Side-chain swaps in an antibody Fv against a putative zinc ribbon protein

The target was a bacterial putative zinc ribbon domain-containing protein.

Target sequence: MARKCVSCGMPLRMAADCPGGDMSKDYCVHCAKPDGAMKSYGEVHRGMSQFLMRTQGIDAEAAERMATKMMAGMPAWAKA

Starting Fv, with its heavy chain (HC) and light chain (LC) each numbered sequentially: VH: QITLKESGPTLVKPTQTLTLTCTFSGFKHEPPWTYRSWIRQPPGKALEWLASISWSDYKYYNPSLKSRLTVTKDTSKNQVVLTMTNMDPVDTATYYCARDLNHRFDYWGQGTLVTVSS VL: DIQMTQSPSSLSTSVGDRVTITCRASQDINDLLAWYQQKPGKAPKLLIYDADNLESGVASRFSGSGSGTDFTFTISSLQPEDVATYFCQQGYDYPLTFGQGTKLEIK

The two are predicted to dock like this:
């Protein structure tokens, strides 16, 4: 089965989907910092919120609520 | 409702720089890992992938053409722009804008034929 | 680069016939293969993704199979509107590459 990014749910299908082409990573390039480490919750949440605002025409408050909901279902951000 | 449309010059001279704009609309609730891609097809020949760009500004280029290609985006205008330098008659092709989701192209623009000739 | 080789290059059959087109990858691409239909003067249309998944809104007479390096595209009963060029595309590694196409005609 295709693995998914633990942070955002992106399917990890090819080496280029993972930071540095490293398929042992369980997160995608979009959820990685330039040095290859995974982004913080705040960094991912901010990026997701900005994406939703720009592509769906919703305000910042609505985008932040939607990003929070989407991320809450992800392995990296789910409560223990 | 969902559309992508390519625009730009249809005739360029050898050595000139080609600039094509893709304007898109009607895409809702896309995953953040979607890309907008440029693909070309010379008359009677196979399709060739050129470049892809994500909303987070992550970019991929066909290595055989990387020195000649630049892809950029303007999210506020729902546009993606391809620049290809040093055009040659062999670059004559129909240029398509497409949506890339999970490394396949599920929506395509109608394409624009670009002819490179003196 | 991963090369995609289709067979046959062209095919002429009758309405109602079963059509089979093959695609071979130069290396193992798992199931990361898509099939497209392209009519003259039109953009490609995605039919099949991940080797055997039918795209939404695509007629059930179209199907795909295979994994690794050898893939098959099938039209169970050819219809007049299926006259087109069909081609495969691998999504396994950059550069993303396409087969050269199979031109399908009706006798």
């Amino acid at each position: 089965m295709a693995r998914k990014c633990v942070s955002c749910g992106m399917p990890l299908r090819m080496a280029a989907d993972c930071p540095g082409g490293d398929m042992s990573k369980d997160y995608c390039v979009h959820c990685a910092k330039p040095d290859g480490a995974m982004k913080s919750y705040g960094e991912v949440h901010r990026g997701m919120s900005q994406f939703l605002m720009r592509t769906q025409g919703i305000d910042a408050e609505a985008a932040e609520r939607m990003a929070t909901k989407m991320m809450a279902g992800m392995p990296a951000w789910a409560k223990a | 409702q969902i559309t992508l449309k390519e625009s730009g010059p249809t005739l360029v001279k050898p050595t000139q720089t080609l600039t094509l704009t893709c304007t898109f609309s009607g895409f809702k609730h896309e995953p953040p890992w979607t890309y907008r891609s440029w693909i070309r097809q010379p008359p009677g020949k196979a399709l060739e992938w050129l470049a892809s760009i994500s909303w987070s500004d992550y970019k991929y280029y066909n290595p055989s053409l990387k020195s000649r290609l630049t892809v950029t985006k303007d999210t506020s205008k729902n546009q993606v722009v391809l620049t290809m330098t040093n055009m040659d008659p062999v670059d004559t092709a129909t240029y398509y804008c497409a949506r890339d989701l999970n490394h396949r192209f599920d929506y395509w623009g109608q394409g624009t034929l670009v002819t490179v000739s003196s | 680069d991963i090369q995609m080789t289709q067979s046959p290059s062209s095919l002429s059959t009758s309405v109602g016939d079963r059509v089979t087109i093959t695609c071979r990858a130069s290396q193992d691409i798992n199931d990361l293969l898509a099939w497209y239909q392209q009519k003259p003067g039109k953009a490609p249309k995605l039919l099949i993704y991940d080797a055997d998944n039918l795209e939404s809104g695509v007629a059930s007479r179209f199907s795909g199979s295979g994994s690794g390096t050898d893939f098959t595209f099938t039209i169970s009963s050819l219809q007049p509107e299926d006259v087109a060029t069909y081609f495969c595309q691998q999504g396994y590694d950059y550069p993303l590459t396409f087969g050269q196409g199979t031109k399908l005609e009706i006798k």

All structures and effects on binding described here were predicted by computation, and none was measured.

The first mutant, HC P31W, was predicted to bind about as well as the starting design. In this CDR-H1 position, proline only grazed target Phe51, and the much larger tryptophan did no more. The starting design remained the current lead.

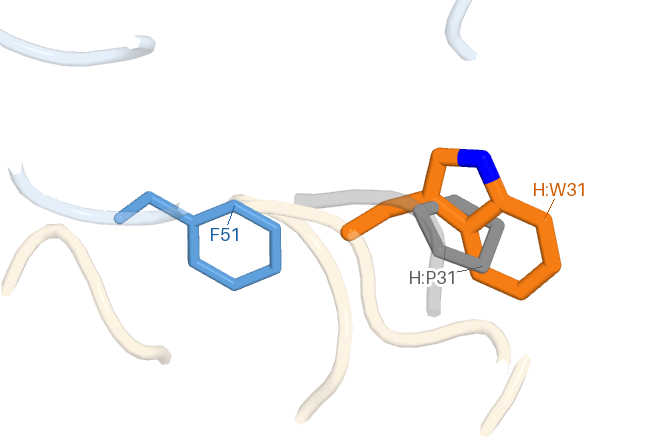
HC P31W beside target Phe51, with the old side chain in gray, the new one in orange and the target in blue. The close-ups each come from a single predicted structure, whose polar contacts are dashed; the text counts only contacts that most of the models share.

In the HC Y35V mutant, the modelled hold on the target was essentially unchanged. The CDR-H1 tyrosine had lain against target His30 and hydrogen-bonded to it, whereas valine made no lasting contact. HC Ser54 formed a new hydrogen bond to that histidine, which may have compensated. The swap was not kept.

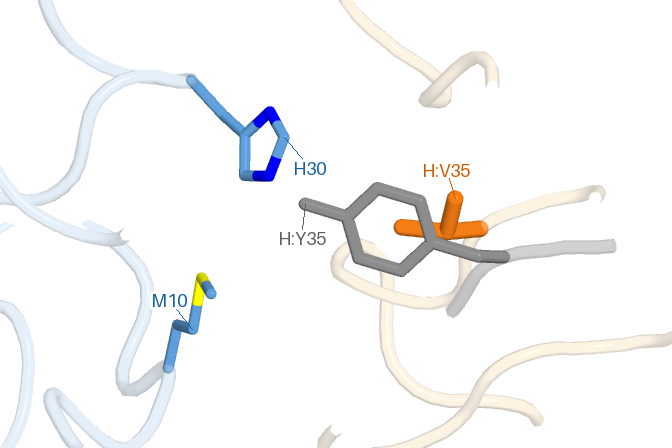
HC Y35V with target Met10 and His30.

With HC W33I, predicted binding weakened sharply. This CDR-H1 tryptophan had covered the target loop of Cys8, Gly9, Met10 and Pro11. The mutant could not be placed reliably on the target, so its contacts were unknown, but a small branched side chain probably could not replace the broad indole ring. Tryptophan stayed.

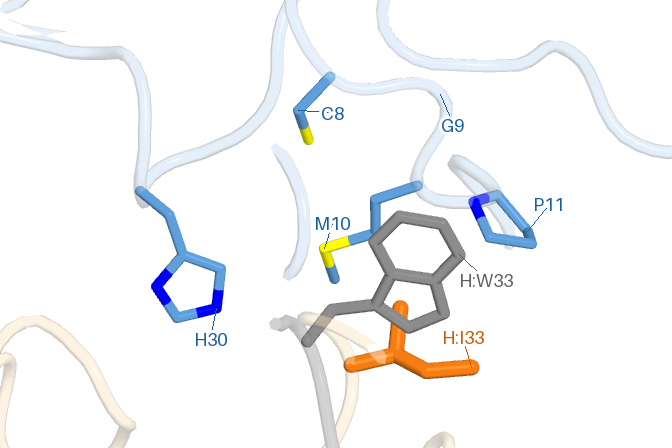
HC W33I with target Cys8 to Pro11 and His30.

Computed binding by the LC L32V mutant resembled that of the current lead. Leucine and valine both rested against target Arg13 from CDR-L1, suggesting that the shorter hydrophobic side chain sufficed. Leucine was retained.

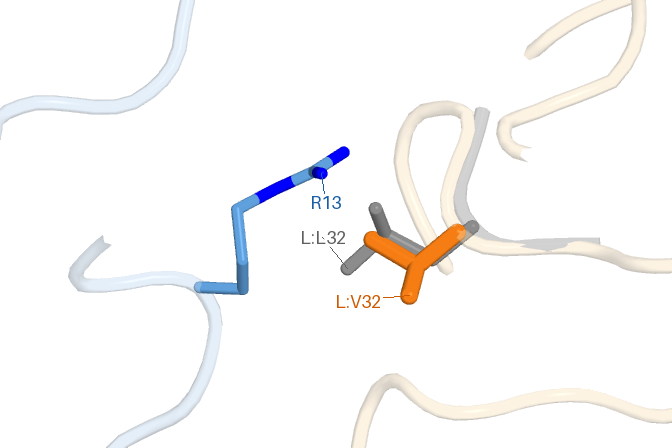
LC L32V with target Arg13.

For HC P32W, predicted affinity rose steeply. Proline at this CDR-H1 site had touched target Met48 and Phe51. Tryptophan kept both and extended to Val44 and Gly47 on the target's helical surface, as well as its loop residues Cys8 and His30. Neighbouring HC Trp33 also gained contact with that histidine. The large ring apparently filled a mostly nonpolar space that proline had left open. This mutant became the current lead.

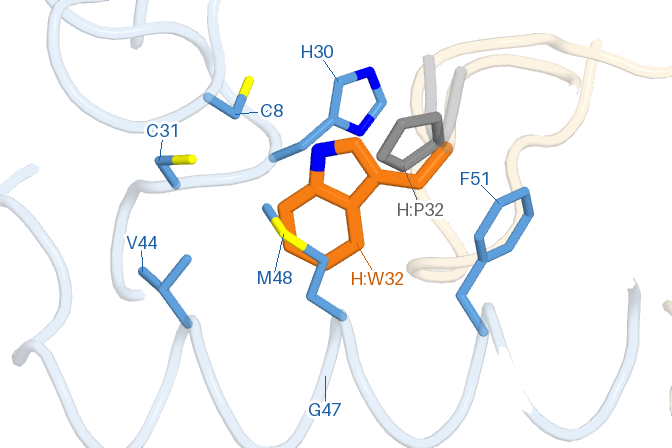
HC P32W with target Cys8, His30, Val44, Gly47, Met48 and Phe51.

The mutant combining HC Y58R and HC N102D behaved as an improved binder in the predictions. In CDR-H2, HC Arg58 kept the tyrosine's contact with target Val29 and added His30. In CDR-H3, HC Asp102 stayed on target Pro11 and also reached Arg13, whose positive charge plausibly suited an acidic neighbour. HC Tyr35 lost its hydrogen bond to target His30. Neither swap could be credited alone, and both entered the current lead.

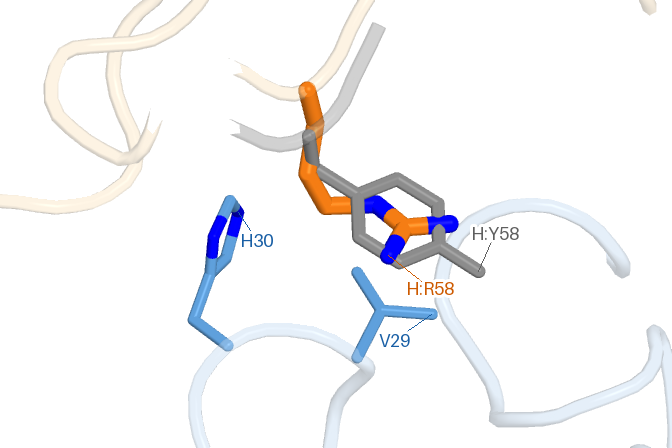
HC Y58R with target Val29 and His30.

In the HC P31N mutant, the predicted hold was weaker. Asparagine, like proline, merely brushed target Phe51, so the contacts did not explain the loss. Proline was kept.

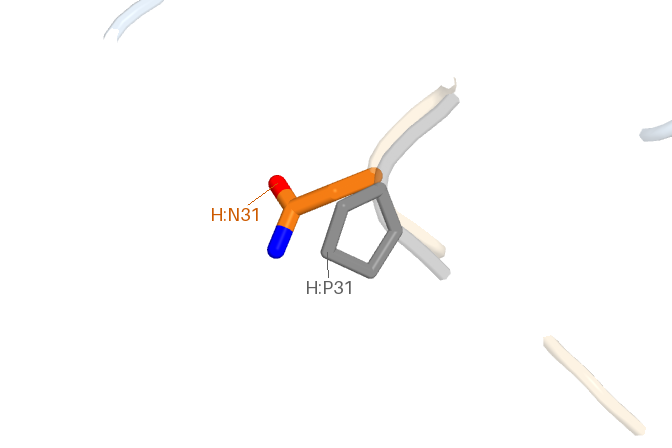
HC P31N, with no target residue near enough to be drawn.

With HC W33K, modelled binding fell greatly. Lysine stayed on target Met10 and Pro11 and formed a salt bridge with Asp17, but gave up Cys8, Gly9 and His30. Next door, HC Trp32 lost target His30, Val44 and Gly47. A new charge pair seemed poor compensation for disturbed packing at two positions, and the swap was discarded.

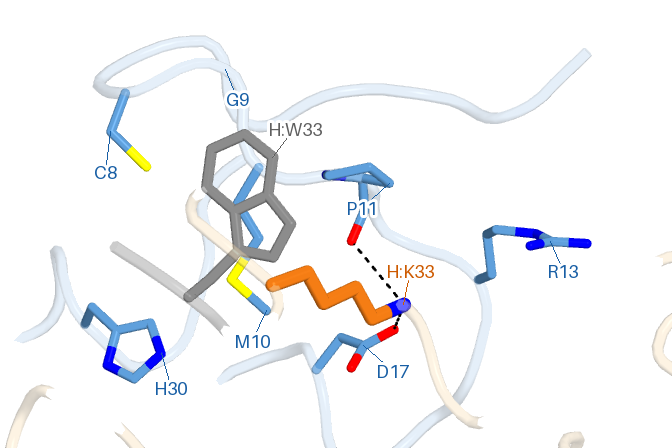
HC W33K with target Cys8 to Pro11, Asp17 and His30.

Predicted binding by the HC R58L mutant was close to that of the current lead. Leucine met target Val29 and His30 as arginine had, and HC Tyr35 recovered its hydrogen bond to the histidine. A positive charge therefore appeared unnecessary here, although arginine was carried forward.

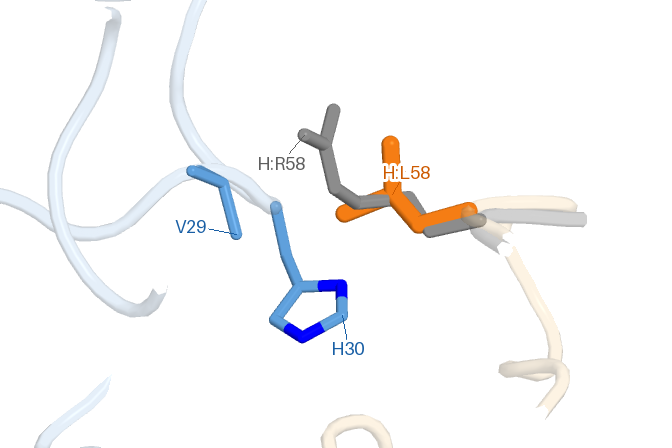
HC R58L with target Val29 and His30.

For HC H29L together with HC Y60D, computed affinity went down. Leucine in CDR-H1 settled against target Gln56, which histidine had only skimmed. Aspartate in CDR-H2, however, lost the tyrosine's packing on target Ala16 and its hydrogen bond to that backbone, although HC Arg58 picked up such a bond. Either swap could have been responsible, and both were dropped.

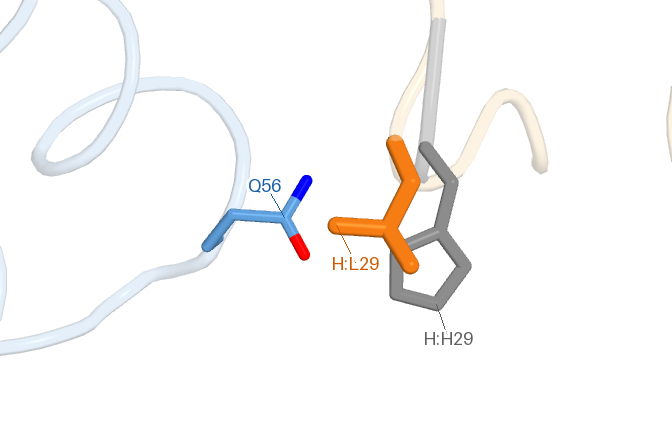
HC H29L with target Gln56.

The mutant carrying HC Y60F and HC D102N was predicted to be a poorer binder than the current lead. Phenylalanine still touched target Ala16 but lacked the hydroxyl needed to bond to its backbone. Asparagine kept target Pro11 and lost Arg13. A new backbone hydrogen bond from HC His29 to target Gln56 apparently did not offset these losses, whose separate costs were unknown. Neither swap was kept.

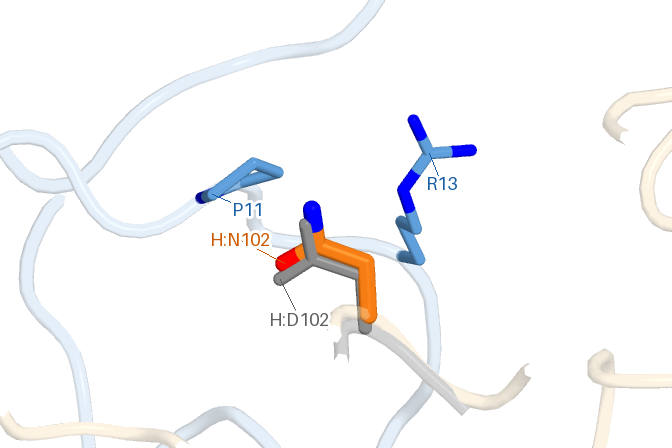
HC D102N with target Pro11 and Arg13.

In the mutant with HC W33V and HC R58F, the modelled grip was much weaker. Phenylalanine preserved the contacts with target Val29 and His30, but valine reached only target Met10 and Pro11, and HC Trp32 slipped off target Val44. A salt bridge between HC Asp102 and target Arg13 did not rescue the mutant. The earlier swaps of HC Trp33 made its removal the likelier cause. The current lead stood.

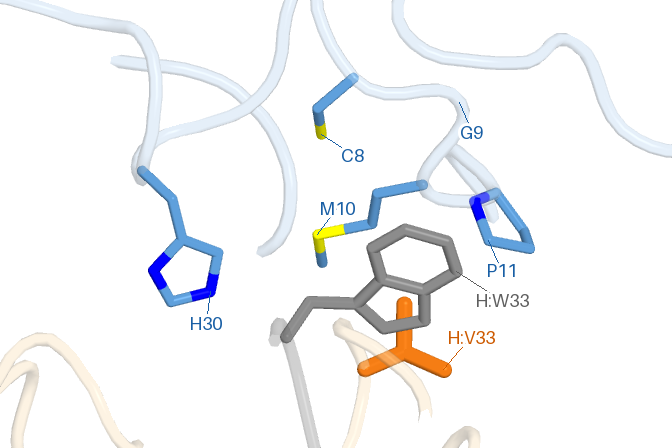
HC W33V with target Cys8 to Pro11 and His30.

With HC S56D, predicted binding improved. The CDR-H2 serine had hydrogen-bonded to target His30, and aspartate both kept that bond and packed against the residue. HC Tyr35 regained its bond and packing there too, while HC Trp33 left the histidine and HC Tyr60 lost its hold on target Ala16. A carboxylate is a good acceptor for an imidazole NH, which may explain the net gain. This mutant became the current lead.

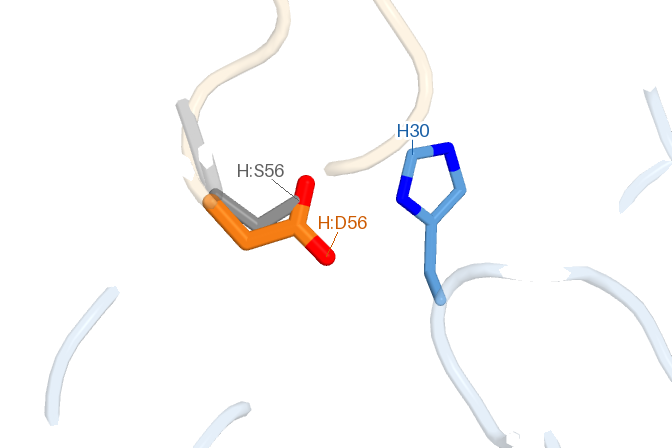
HC S56D with target His30.

Computed binding by the HC Y60W mutant roughly matched that of the current lead. The tyrosine now made only glancing contact with target Ala16 and Val29, and tryptophan was similarly marginal beside Ala16 and His30. The extra bulk seemed to find little to cover and was not adopted.

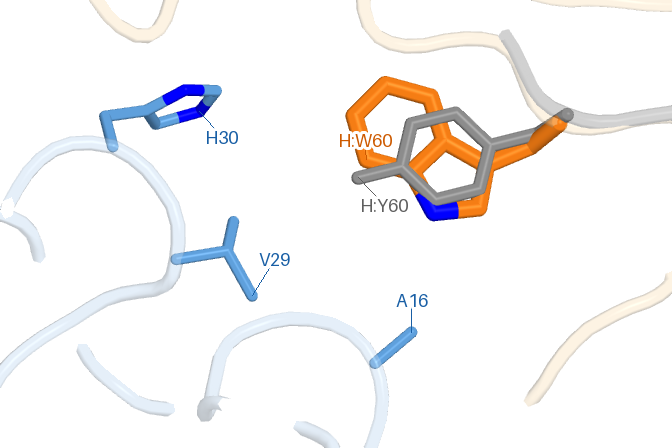
HC Y60W with target Ala16, Val29 and His30.

For HC D56V, predicted affinity declined. Valine still lay against target His30, but its side chain could not form a hydrogen bond. Although HC Tyr60 recovered its bond to target Ala16, the result suggested that the histidine favored a polar partner at this site. Aspartate stayed.

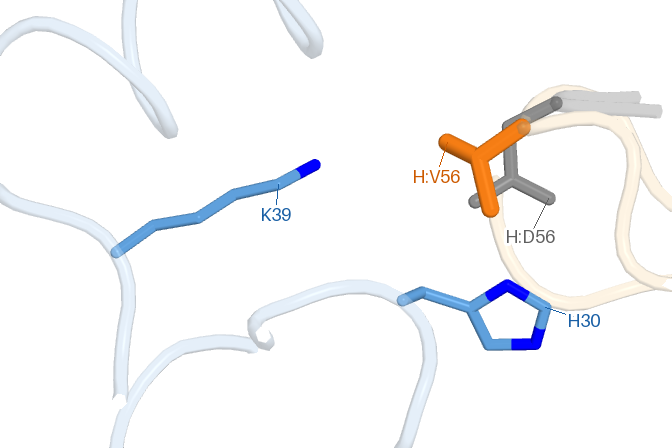
HC D56V with target His30 and Lys39.

The mutant pairing HC R58Q with LC Y94R was modelled as a severely compromised binder. Glutamine touched target His30 instead of Val29, and HC Tyr35 lost its packing on the histidine. In CDR-L3, arginine kept the tyrosine's contact with target Met14 but lost Ala16. Added positive charge near the target segment bearing Arg13 may have hurt, but the two swaps could not be separated. Both were rejected.

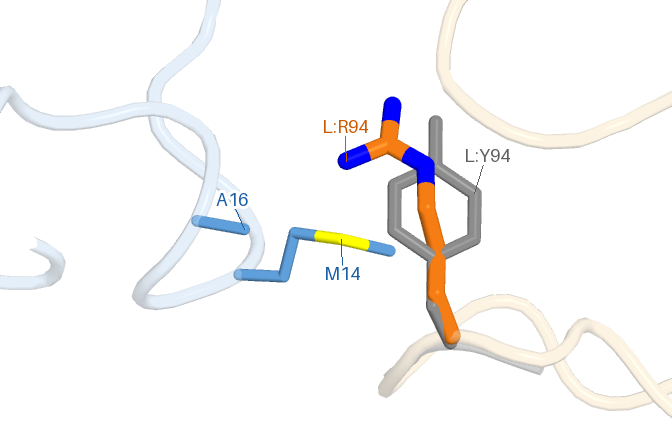
LC Y94R with target Met14 and Ala16.

In the HC D102K mutant, the predicted hold was far weaker. Lysine kept target Pro11 and Arg13 while adding contact with Met10, a hydrogen bond to the Pro11 backbone and a salt bridge to Asp17. Meanwhile, HC His103 lost its packing on target Asp17, and HC Trp55 lost target Thr55. Those losses and a positive charge beside target Arg13 may have outweighed the new contacts. Aspartate was retained.

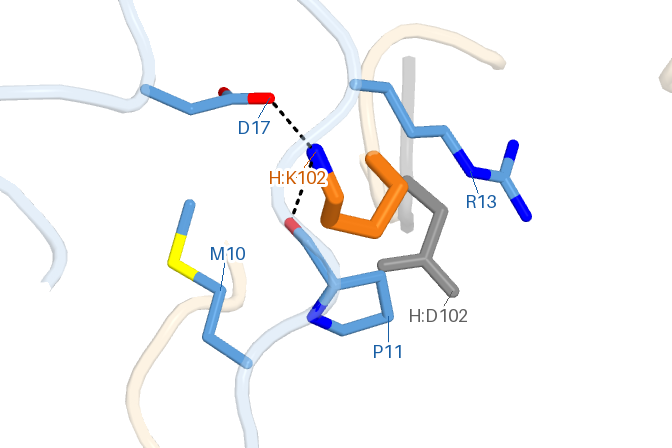
HC D102K with target Met10, Pro11, Arg13 and Asp17.

The best design overall carried HC P32W, S56D, Y58R and N102D, with the LC unchanged. It was predicted to bind far better than the starting Fv, and its interface was modelled with confidence.

Final sequences: VH: QITLKESGPTLVKPTQTLTLTCTFSGFKHEPWWTYRSWIRQPPGKALEWLASISWDDRKYYNPSLKSRLTVTKDTSKNQVVLTMTNMDPVDTATYYCARDLDHRFDYWGQGTLVTVSS VL: DIQMTQSPSSLSTSVGDRVTITCRASQDINDLLAWYQQKPGKAPKLLIYDADNLESGVASRFSGSGSGTDFTFTISSLQPEDVATYFCQQGYDYPLTFGQGTKLEIK

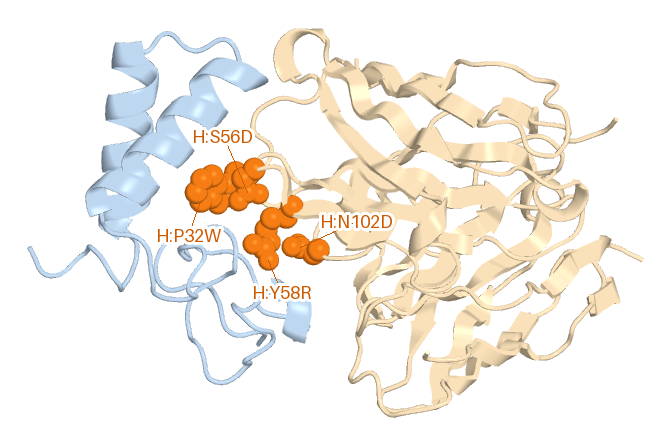
The final complex, with the target in pale blue, the binder in pale orange and the side chains that differ from the start as orange spheres.

Above all, the predictions favored adjacent tryptophans in CDR-H1. HC Trp32 spanned from target Cys8 and His30 to the helical surface around Met48 and Phe51, while HC Trp33 covered the target loop from Cys8 to Pro11. Target His30 was best served by a hydrogen-bonding aspartate at HC position 56. Acidic side chains appeared to suit target Arg13, which lay against HC Asp102 and formed a salt bridge with LC Asp50. The latter was never varied, nor were HC Trp55 on the target helix and HC His103 at target Asp17.

The predictions were more permissive elsewhere, accepting arginine or leucine at HC position 58, tyrosine or tryptophan at HC position 60, and valine at HC position 35 or LC position 32. They disfavored every tested replacement of HC Trp33, along with lysine at HC position 102, valine at HC position 56 and asparagine at HC position 31. In particular, they argued against reaching for target Asp17 with a lysine at the expense of aromatic packing or of an acidic partner for target Arg13.